# A nanobody against a bacterial abasic site processing protein

The starting design is a nanobody that lies against a bacterial abasic site processing protein, using its framework as well as its CDR loops. Structures and outcomes alike come from computation, with no assay behind them.

Target sequence: MCGRYTLRTQLNQVLQQFAAESSSATWEPRYNIAPTQHAPVVLIEEERRVLQTMRWGLIPSWAKEASLGAKMINARGETVAEKPAFRAAFKRRRCLIPADGYYEWRRSGAKKQPYYFHQPDDQPFAMAGLWEEWTGEIKGETHPWRSFTIITTESNDQTGKIHDRMPAILTEEDWDLWLDPEFADKPRLQKMLHPLADEEYFEIDQVSTRVNSPKNDSAECVQVEEG

Starting nanobody: QVQLVESGGGLVQAGGSLRLSCAASGFDFESYTMRWYRQAPGKEREWVAAITARGGSTYYADSVKGRFTISRDNAKNTVYLQMNSLKPEDTAVYYCNVMAAYGGKPARFYWGQGTQVTVSA

Computed backbone of the complex, before any changes:
């Protein structure tokens, strides 16, 4: 399960790299983005590629309460096109989630060791996502809320040494069709959601358990521990 | 400026064929996926076909699979739509389209003016 990630890249660089404009987003670098927090996503709106912040944890449009979103932080790519919570968004509300790294925990009995996955040069990459708009009440405020989920796949051989799932990573050649709300070739969209074949795409570092608390949101979260 | 100019539309009887062309300029044509859309009277615009950059992979809406073929000539900056076995339901204005981020601007859709295809019974 992808439950923590980083976007420590400055907003203007993210906008340039994703060829997007900011509609209303402000963003400070983050080292420990956690579920229910707001984070940038890239989507098509009014025929333009835009970056906006949305709540992590997709709230299906039919949900009675926002709390259902806490269970919808990931969508399994293998079934996403058919699952009731995701199939409508899969048709027309696809997005990219910018990240420059993510965390996973390797279990060894009762012990969990956090690992950080990032490109060698710390360049941002795009995780495949879905978004939804739900109208309802959160903390006493009723209005349309936008939320997202991160699509996952099986891990490849390298990432599988740590955890059996990984985020679906989309390369730039796929962004255009993935983001197009009118592109309707379901088999092609489904094929984009595969484990990375390139087992050297990420460097994988052991990091301290500081990252375990989402309150720790500093560069120390990504510091490498040599054992 | 990004420009897309469609041509090749016309009146044809059911079962006939037409070949549409879309001449592109003002951007690095071969680096982008090109698309065809159509809009029939009183209906929403719908995607018809796409052809990816460089790799030449092609995709089609279910309603046109097996009858339409998209292709591109990167040397001429032109995308084509070969339409065979035409049906009255194919009557529409056909648009070519690109999502491009040219000139330092954010990515957006660019459309041609469209070309009319009319298929009579």
């Amino acid at each position: 399960m992808c439950g923590r990630y980083t976007l420590r890249t400055q907003l203007n660089q993210v906008l340039q790299q994703f060829a997007a404009e900011s509609s209303s987003a402000t963003w400070e670098p983050r080292y420990n983005i956690a579920p229910t927090q707001h984070a940038p996503v890239v989507l098509i709106e009014e025929e333009r590629r835009v970056l906006q912040t949305m709540r992590w944890g997709l709230i299906p449009s039919w949900a009675k309460e926002a709390s259902l979103g806490a269970k919808m932080i990931n969508a399994r790519g293998e079934t996403v096109a058919e699952k009731p919570a995701f199939r409508a968004a899969f048709k027309r509300r696809r997005c990219l989630i910018p990240a420059d790294g993510y965390y996973e925990w390797r279990r060894s009995g009762a012990k969990k060791q956090p690992y950080y996955f990032h490109q060698p040069d710390d360049q941002p990459f795009a995780m495949a996502g879905l978004w939804e708009e739900w109208t309802g009440e959160i903390k006493g405020e009723t209005h349309p809320w936008r939320s997202f989920t991160i699509i996952t796949t099986e891990s490849n051989d390298q990432t599988g040494k740590i955890h059996d799932r990984m985020p679906a990573i989309l390369t730039e050649e796929d962004w255009d069709l993935w983001l197009d709300p009118e592109f309707a070739d379901k088999p092609r969209l489904q094929k984009m959601l595969h484990p990375l074949a390139d087992e050297e795409y990420f460097e994988i570092d052991q990091v301290s358990t500081r990252v375990n608390s989402p309150k720790n949101d500093s560069a120390e979260c990504v510091q490498v521990e040599e054992g | 400026q990004v420009q897309l100019v469609e041509s090749g539309g016309g009146l044809v009887q059911a079962g006939g064929s037409l070949r549409l062309s879309c001449a592109a300029s003002g951007f690095d044509f071969e680096s982008y996926t090109m698309r065809w859309y159509r809009q029939a009277p009183g209906k929403e615009r719908e995607w018809v076909a796409a052809i990816t950059a460089r790799g030449g992979s092609t995709y089609y809406a279910d309603s046109v699979k097996g009858r339409f073929t998209i292709s591109r000539d990167n040397a001429k900056n032109t995308v084509y739509l070969q339409m065979n076995s035409l049906k009255p339901e194919d009557t529409a204005v056909y648009y070519c389209n690109v999502m491009a981020a040219y000139g330092g601007k954010p990515a957006r859709f660019y459309w041609g003016q469209g070309t009319q295809v009319t298929v009579s019974a």

Numbering runs sequentially along each chain and follows no antibody scheme. The binder's Arg35, Tyr37, Arg45 and Trp111 face an acidic patch made of target Glu47, Asp176, Asp180 and Glu182. Binder Trp47 and Tyr59 cover the surface around target Phe183, while CDR3 makes backbone hydrogen bonds with target Ala19, Glu47 and Arg49. Each design is compared with the reference, the best design so far, which at first is this one.

## The CDR2 and CDR3 flanks

Tyr59→Phe, in CDR2, leaves the modelled interface about as good as before. The tyrosine rests on target Leu177, Phe183 and Arg188 and hydrogen-bonds to that arginine. Phenylalanine gives up the bond but keeps the packing and also meets target Asp185, suggesting that the hydroxyl is dispensable. The reference keeps tyrosine.

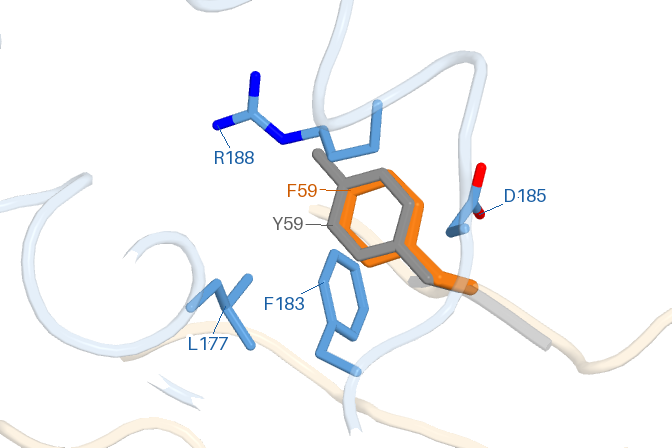
Tyr59→Phe beside target Leu177, Phe183, Asp185 and Arg188, with the old side chain gray, the new one orange and target residues blue. The close-ups each come from a single predicted structure, whose polar contacts are dashed; the discussion ignores those that don't recur across predictions.

With Arg108→Lys in CDR3, the nanobody is about as likely to bind, by the model. Both side chains lie against target Arg48. Lysine avoids the close approach of like charges seen with arginine, but that brings no evident benefit, and the binder retains Arg108.

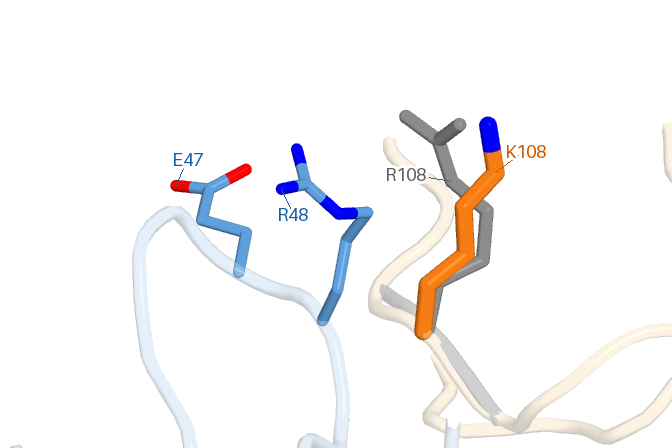
Arg108→Lys near target Glu47 and Arg48.

## The acidic patch and the surface around target Phe183

Arg35→Gln/Phe109→Pro makes the modelled interaction much weaker. In the reference, CDR1's Arg35 forms salt bridges with target Asp176 and Asp180, and CDR3's Phe109 lies on target Ile44, Glu47 and Asp180, its backbone hydrogen-bonded to that of Glu47. The variant cannot be placed reliably. Glutamine removes a charge and proline removes both a ring and a backbone NH, so either could be responsible. Neither is kept.

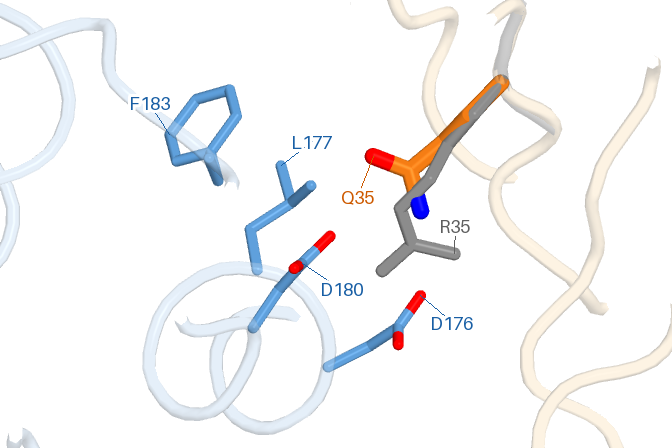
Arg35→Gln, laid onto the earlier design's pose, with target Asp176, Leu177, Asp180 and Phe183.

With Phe109→Asn alone, the modelled interface deteriorates, and the mutation is dropped. There is no trustworthy pose to inspect, but a short polar side chain probably cannot reach across the target surface that phenylalanine covers.

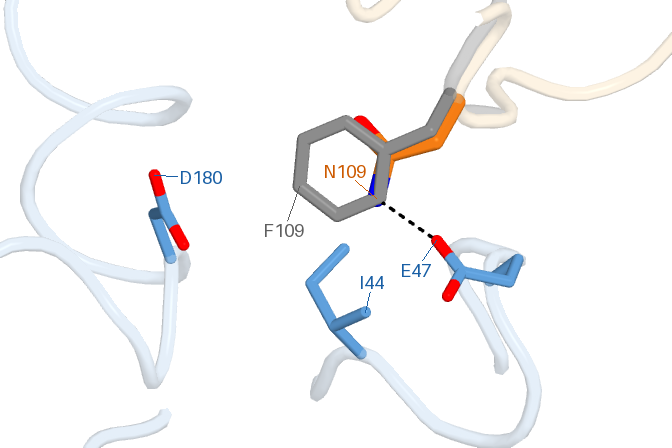
Phe109→Asn with target Ile44, Glu47 and Asp180.

Tyr59→Glu is far less likely to bind, by the model, so tyrosine stays. The variant's placement is uncertain. Since phenylalanine is tolerated here, the likely cost is losing the ring against target Leu177 and Phe183. A carboxylate might pair with target Arg188, but it would also sit near target Asp185.

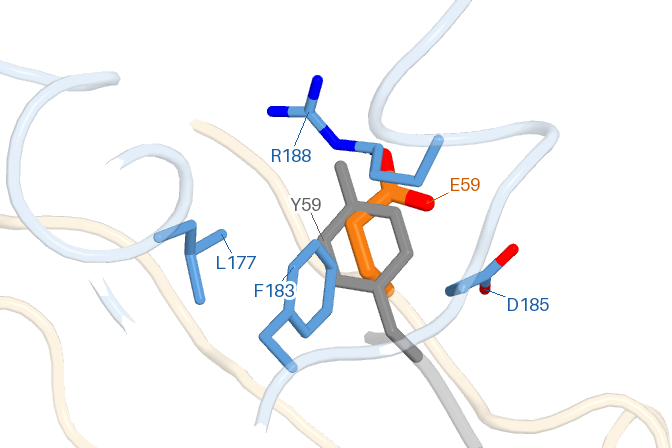
Tyr59→Glu among target Leu177, Phe183, Asp185 and Arg188.

Asp28→Thr/Phe109→Tyr weakens the modelled interaction and is set aside. Binder Asp28, in CDR1, has no persistent target contact, so suspicion falls on the hydroxyl added at position 109, next to the acidic patch. Without a dependable pose or separate mutations, that remains an inference.

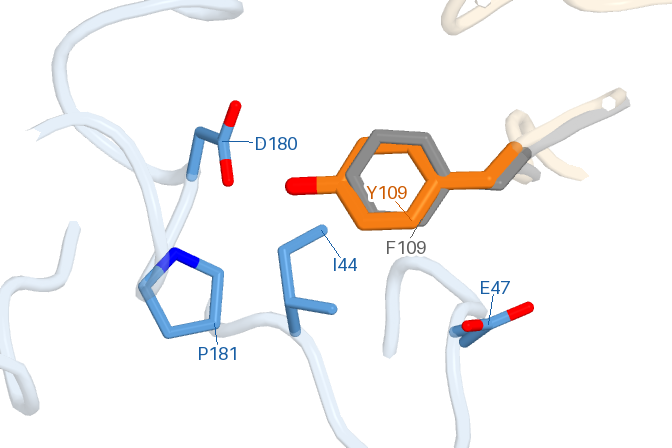
Phe109→Tyr with target Ile44, Glu47, Asp180 and Pro181.

Arg35→Lys improves the modelled interface and becomes the reference. Lysine keeps the salt bridges to target Asp176 and Asp180, although arginine's hydrogen bond to the Asp176 backbone disappears. The contacts alone do not explain the gain. Perhaps the compact ammonium group fits between the carboxylates better than a broad guanidinium.

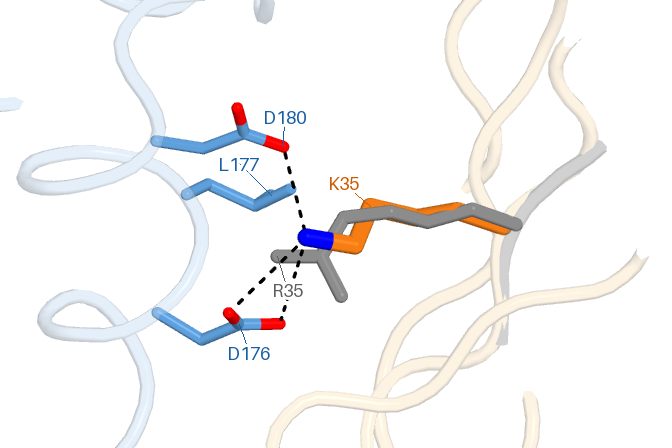
Arg35→Lys beside target Asp176, Leu177 and Asp180.

Thr33→Ile/Lys35→Arg/Phe109→Tyr is less likely to bind, by the model. In CDR1, isoleucine keeps threonine's contact with target Leu177 and adds Asp176, while arginine still bridges the target aspartates. Binder Tyr109 keeps its hold on target Glu47 and trades packing against Asp180 for a hydrogen bond. The close approach of charges between binder Arg108 and target Arg48 also goes. None of this looks harmful, but the design undoes the favorable lysine mutation, which may explain part of the loss. The reference stands.

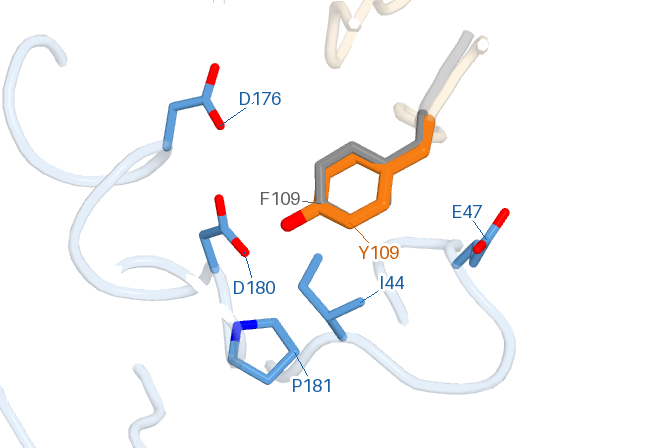
Phe109→Tyr amid target Ile44, Glu47, Asp176, Asp180 and Pro181.

Under Lys35→Asn/Tyr59→Trp/Phe109→Ile, the modelled interface deteriorates sharply, and all three are discarded. No convincing arrangement of the complex emerges. Asparagine cannot replace lysine's salt bridges, tryptophan may crowd the surface at target Phe183, and branched isoleucine has less reach than phenylalanine. Their shares cannot be separated, though both designs that neutralize binder position 35 fare very badly.

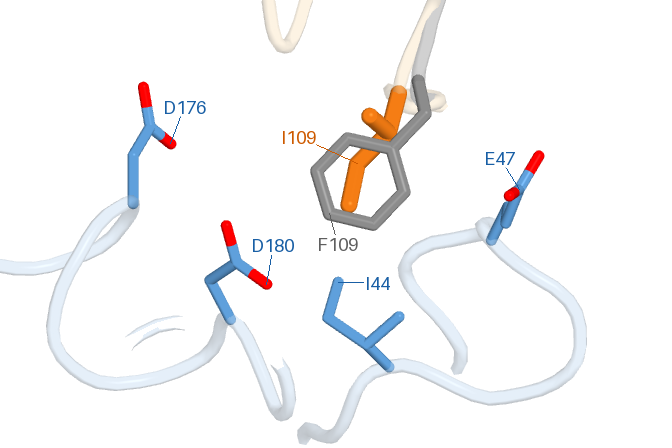
Phe109→Ile with target Ile44, Glu47, Asp176 and Asp180.

## The loops along the target's Glu21 and Glu173 edges

Ala50→Gly/Pro106→Arg/Phe109→Tyr gives a much weaker modelled interaction and is not carried forward. In the reference, CDR2's Ala50 only grazes target Leu177, and CDR3's Pro106 sits against target Ala20 and Glu21. The variant has no well-defined placement, so its contacts offer no explanation. Tyrosine at binder position 109 again accompanies a loss, though a bulky arginine at 106 or a more flexible CDR2 could also contribute.

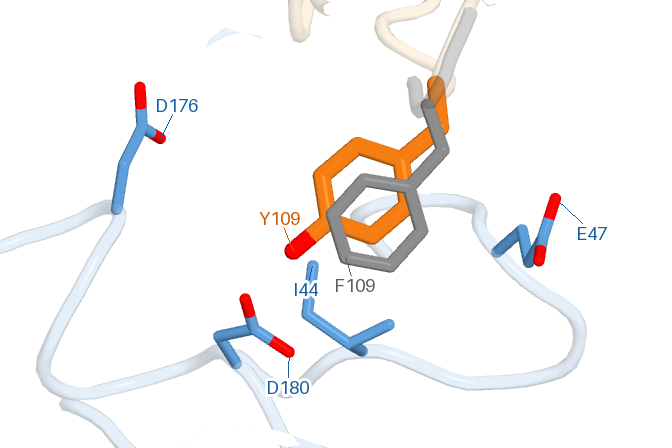
Phe109→Tyr facing target Ile44, Glu47, Asp176 and Asp180.

Thr33→Gln/Ala53→Val makes the nanobody less likely to bind, by the model. Glutamine preserves the contact with target Leu177 and adds a hydrogen bond to the backbone of target Glu173. Position 53 in CDR2 makes no lasting contact with either side chain. Elsewhere, binder Trp47 loses its packing against target Ala184, so the new bond may come with an unfavorable shift of the framework. The reference is unchanged.

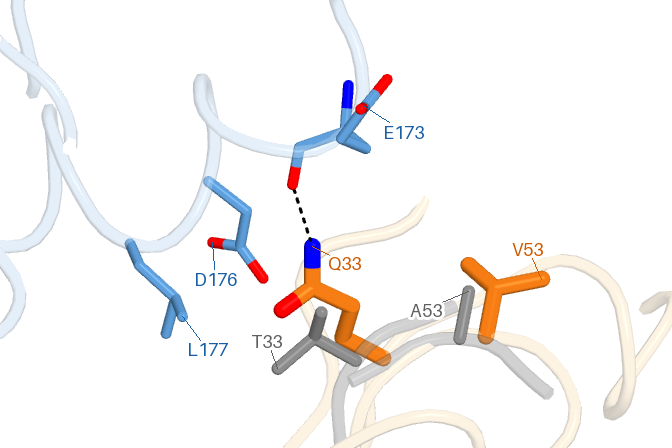
Thr33→Gln/Ala53→Val with target Glu173, Asp176 and Leu177.

With Pro106→Gly/Phe109→Lys, the modelled interaction gets stronger, and both mutations enter the reference. Glycine replaces proline's packing with a backbone hydrogen bond to target Glu21. Lysine keeps the backbone bond and packing at target Glu47 and adds salt bridges to target Asp180 and Glu182. Its long aliphatic stem plausibly stands in for the ring while delivering a complementary charge. The surroundings adjust too: binder Met99 gains contact with target Arg48 and Arg49, binder Arg108 pairs with target Glu21, and binder Thr33 leaves target Leu177. The credit belongs to the pair, since neither mutation is tested alone.

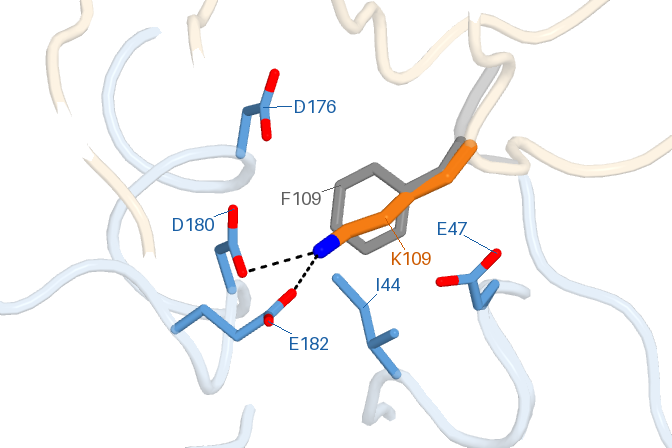
Phe109→Lys among target Ile44, Glu47, Asp176, Asp180 and Glu182.

Asp28→Thr/Ala100→Pro/Ala101→Ser is more likely to bind, by the model, and takes over as the reference. The contacts do not show why. Binder positions 28 and 100 have no stable target contact before or after, position 101 still just brushes target Ala19, and binder Met99 loses its contact with target Asp176. Proline may stiffen CDR3 in a useful shape, but that is conjecture.

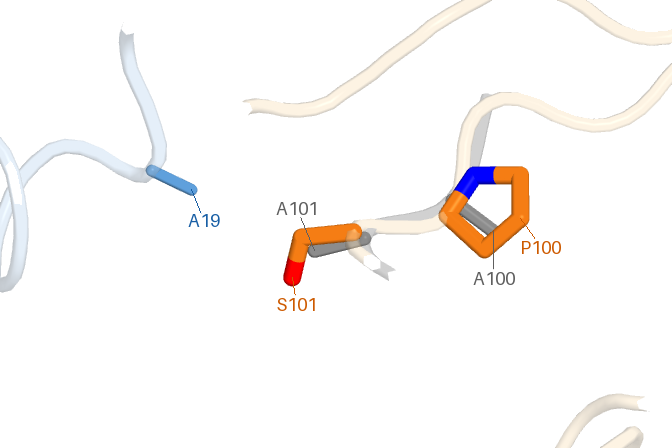
Ala100→Pro/Ala101→Ser with target Ala19.

Arg54→Ser/Gly55→Asp, in CDR2, improves the modelled interface and is adopted. Serine settles against target Glu173, which arginine only skimmed, while binder position 55 remains without a consistent contact. The smaller side chain may fit this edge better, or the pair may alter the loop's shape. The gain comes despite removing a positive charge near a target glutamate.

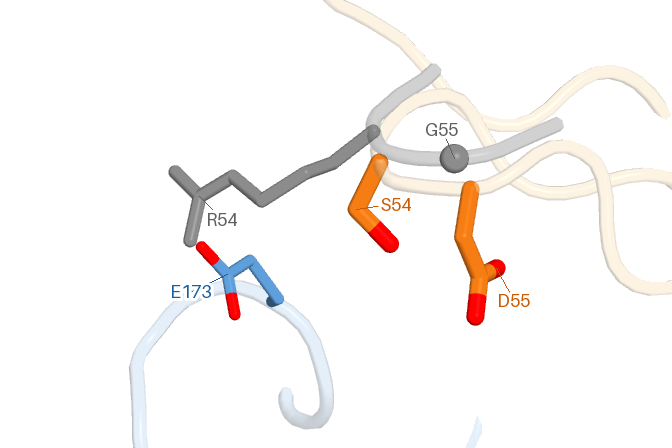
Arg54→Ser/Gly55→Asp with target Glu173.

## The whole interface

That design is the best overall and, by the model, far more likely to bind than the start, with a confidently predicted interface. It carries Asp28→Thr/Arg35→Lys/Arg54→Ser/Gly55→Asp/Ala100→Pro/Ala101→Ser/Pro106→Gly/Phe109→Lys.

Final nanobody: QVQLVESGGGLVQAGGSLRLSCAASGFTFESYTMKWYRQAPGKEREWVAAITASDGSTYYADSVKGRFTISRDNAKNTVYLQMNSLKPEDTAVYYCNVMPSYGGKGARKYWGQGTQVTVSA

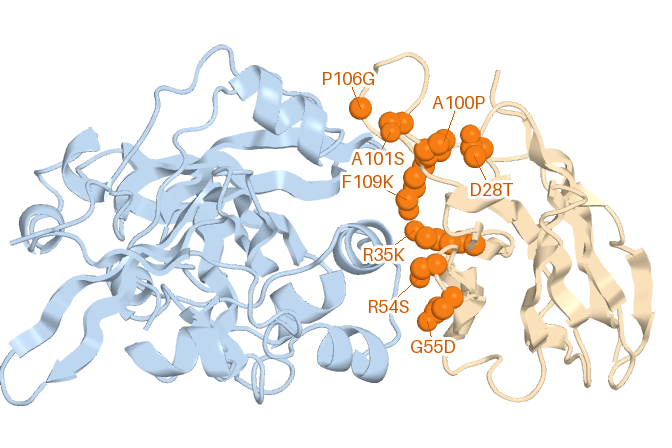
The final complex, with the target pale blue, the binder pale orange and side chains that differ from the start as orange spheres.

The predictions favor positive charge placed directly against the target's acidic patch. Binder Lys35 bridges target Asp176 and Asp180, binder Lys109 bridges target Asp180 and Glu182, and the framework's Tyr37, Arg45 and Trp111, never varied here, complete the network. Lysine's advantage over arginine at 35 is the only gain isolated by a single mutation. Charge is no general remedy, since the binder's CDR2 does better with Ser54 and Asp55 than with arginine and glycine.

Beside the patch, the predictions favor tyrosine or phenylalanine at binder position 59, sharing the surface around target Phe183 with binder Trp47. They also favor a CDR3 that keeps its backbone bonds to target Ala19, Glu47 and Arg49, with glycine at 106 accompanying lysine at 109. The clearest things to avoid in the binder are glutamate at 59 and asparagine at 109. Neutral residues at 35, larger ones at 33, and proline, isoleucine or tyrosine at 109 also look unfavorable, though they appear only in combination with other mutations.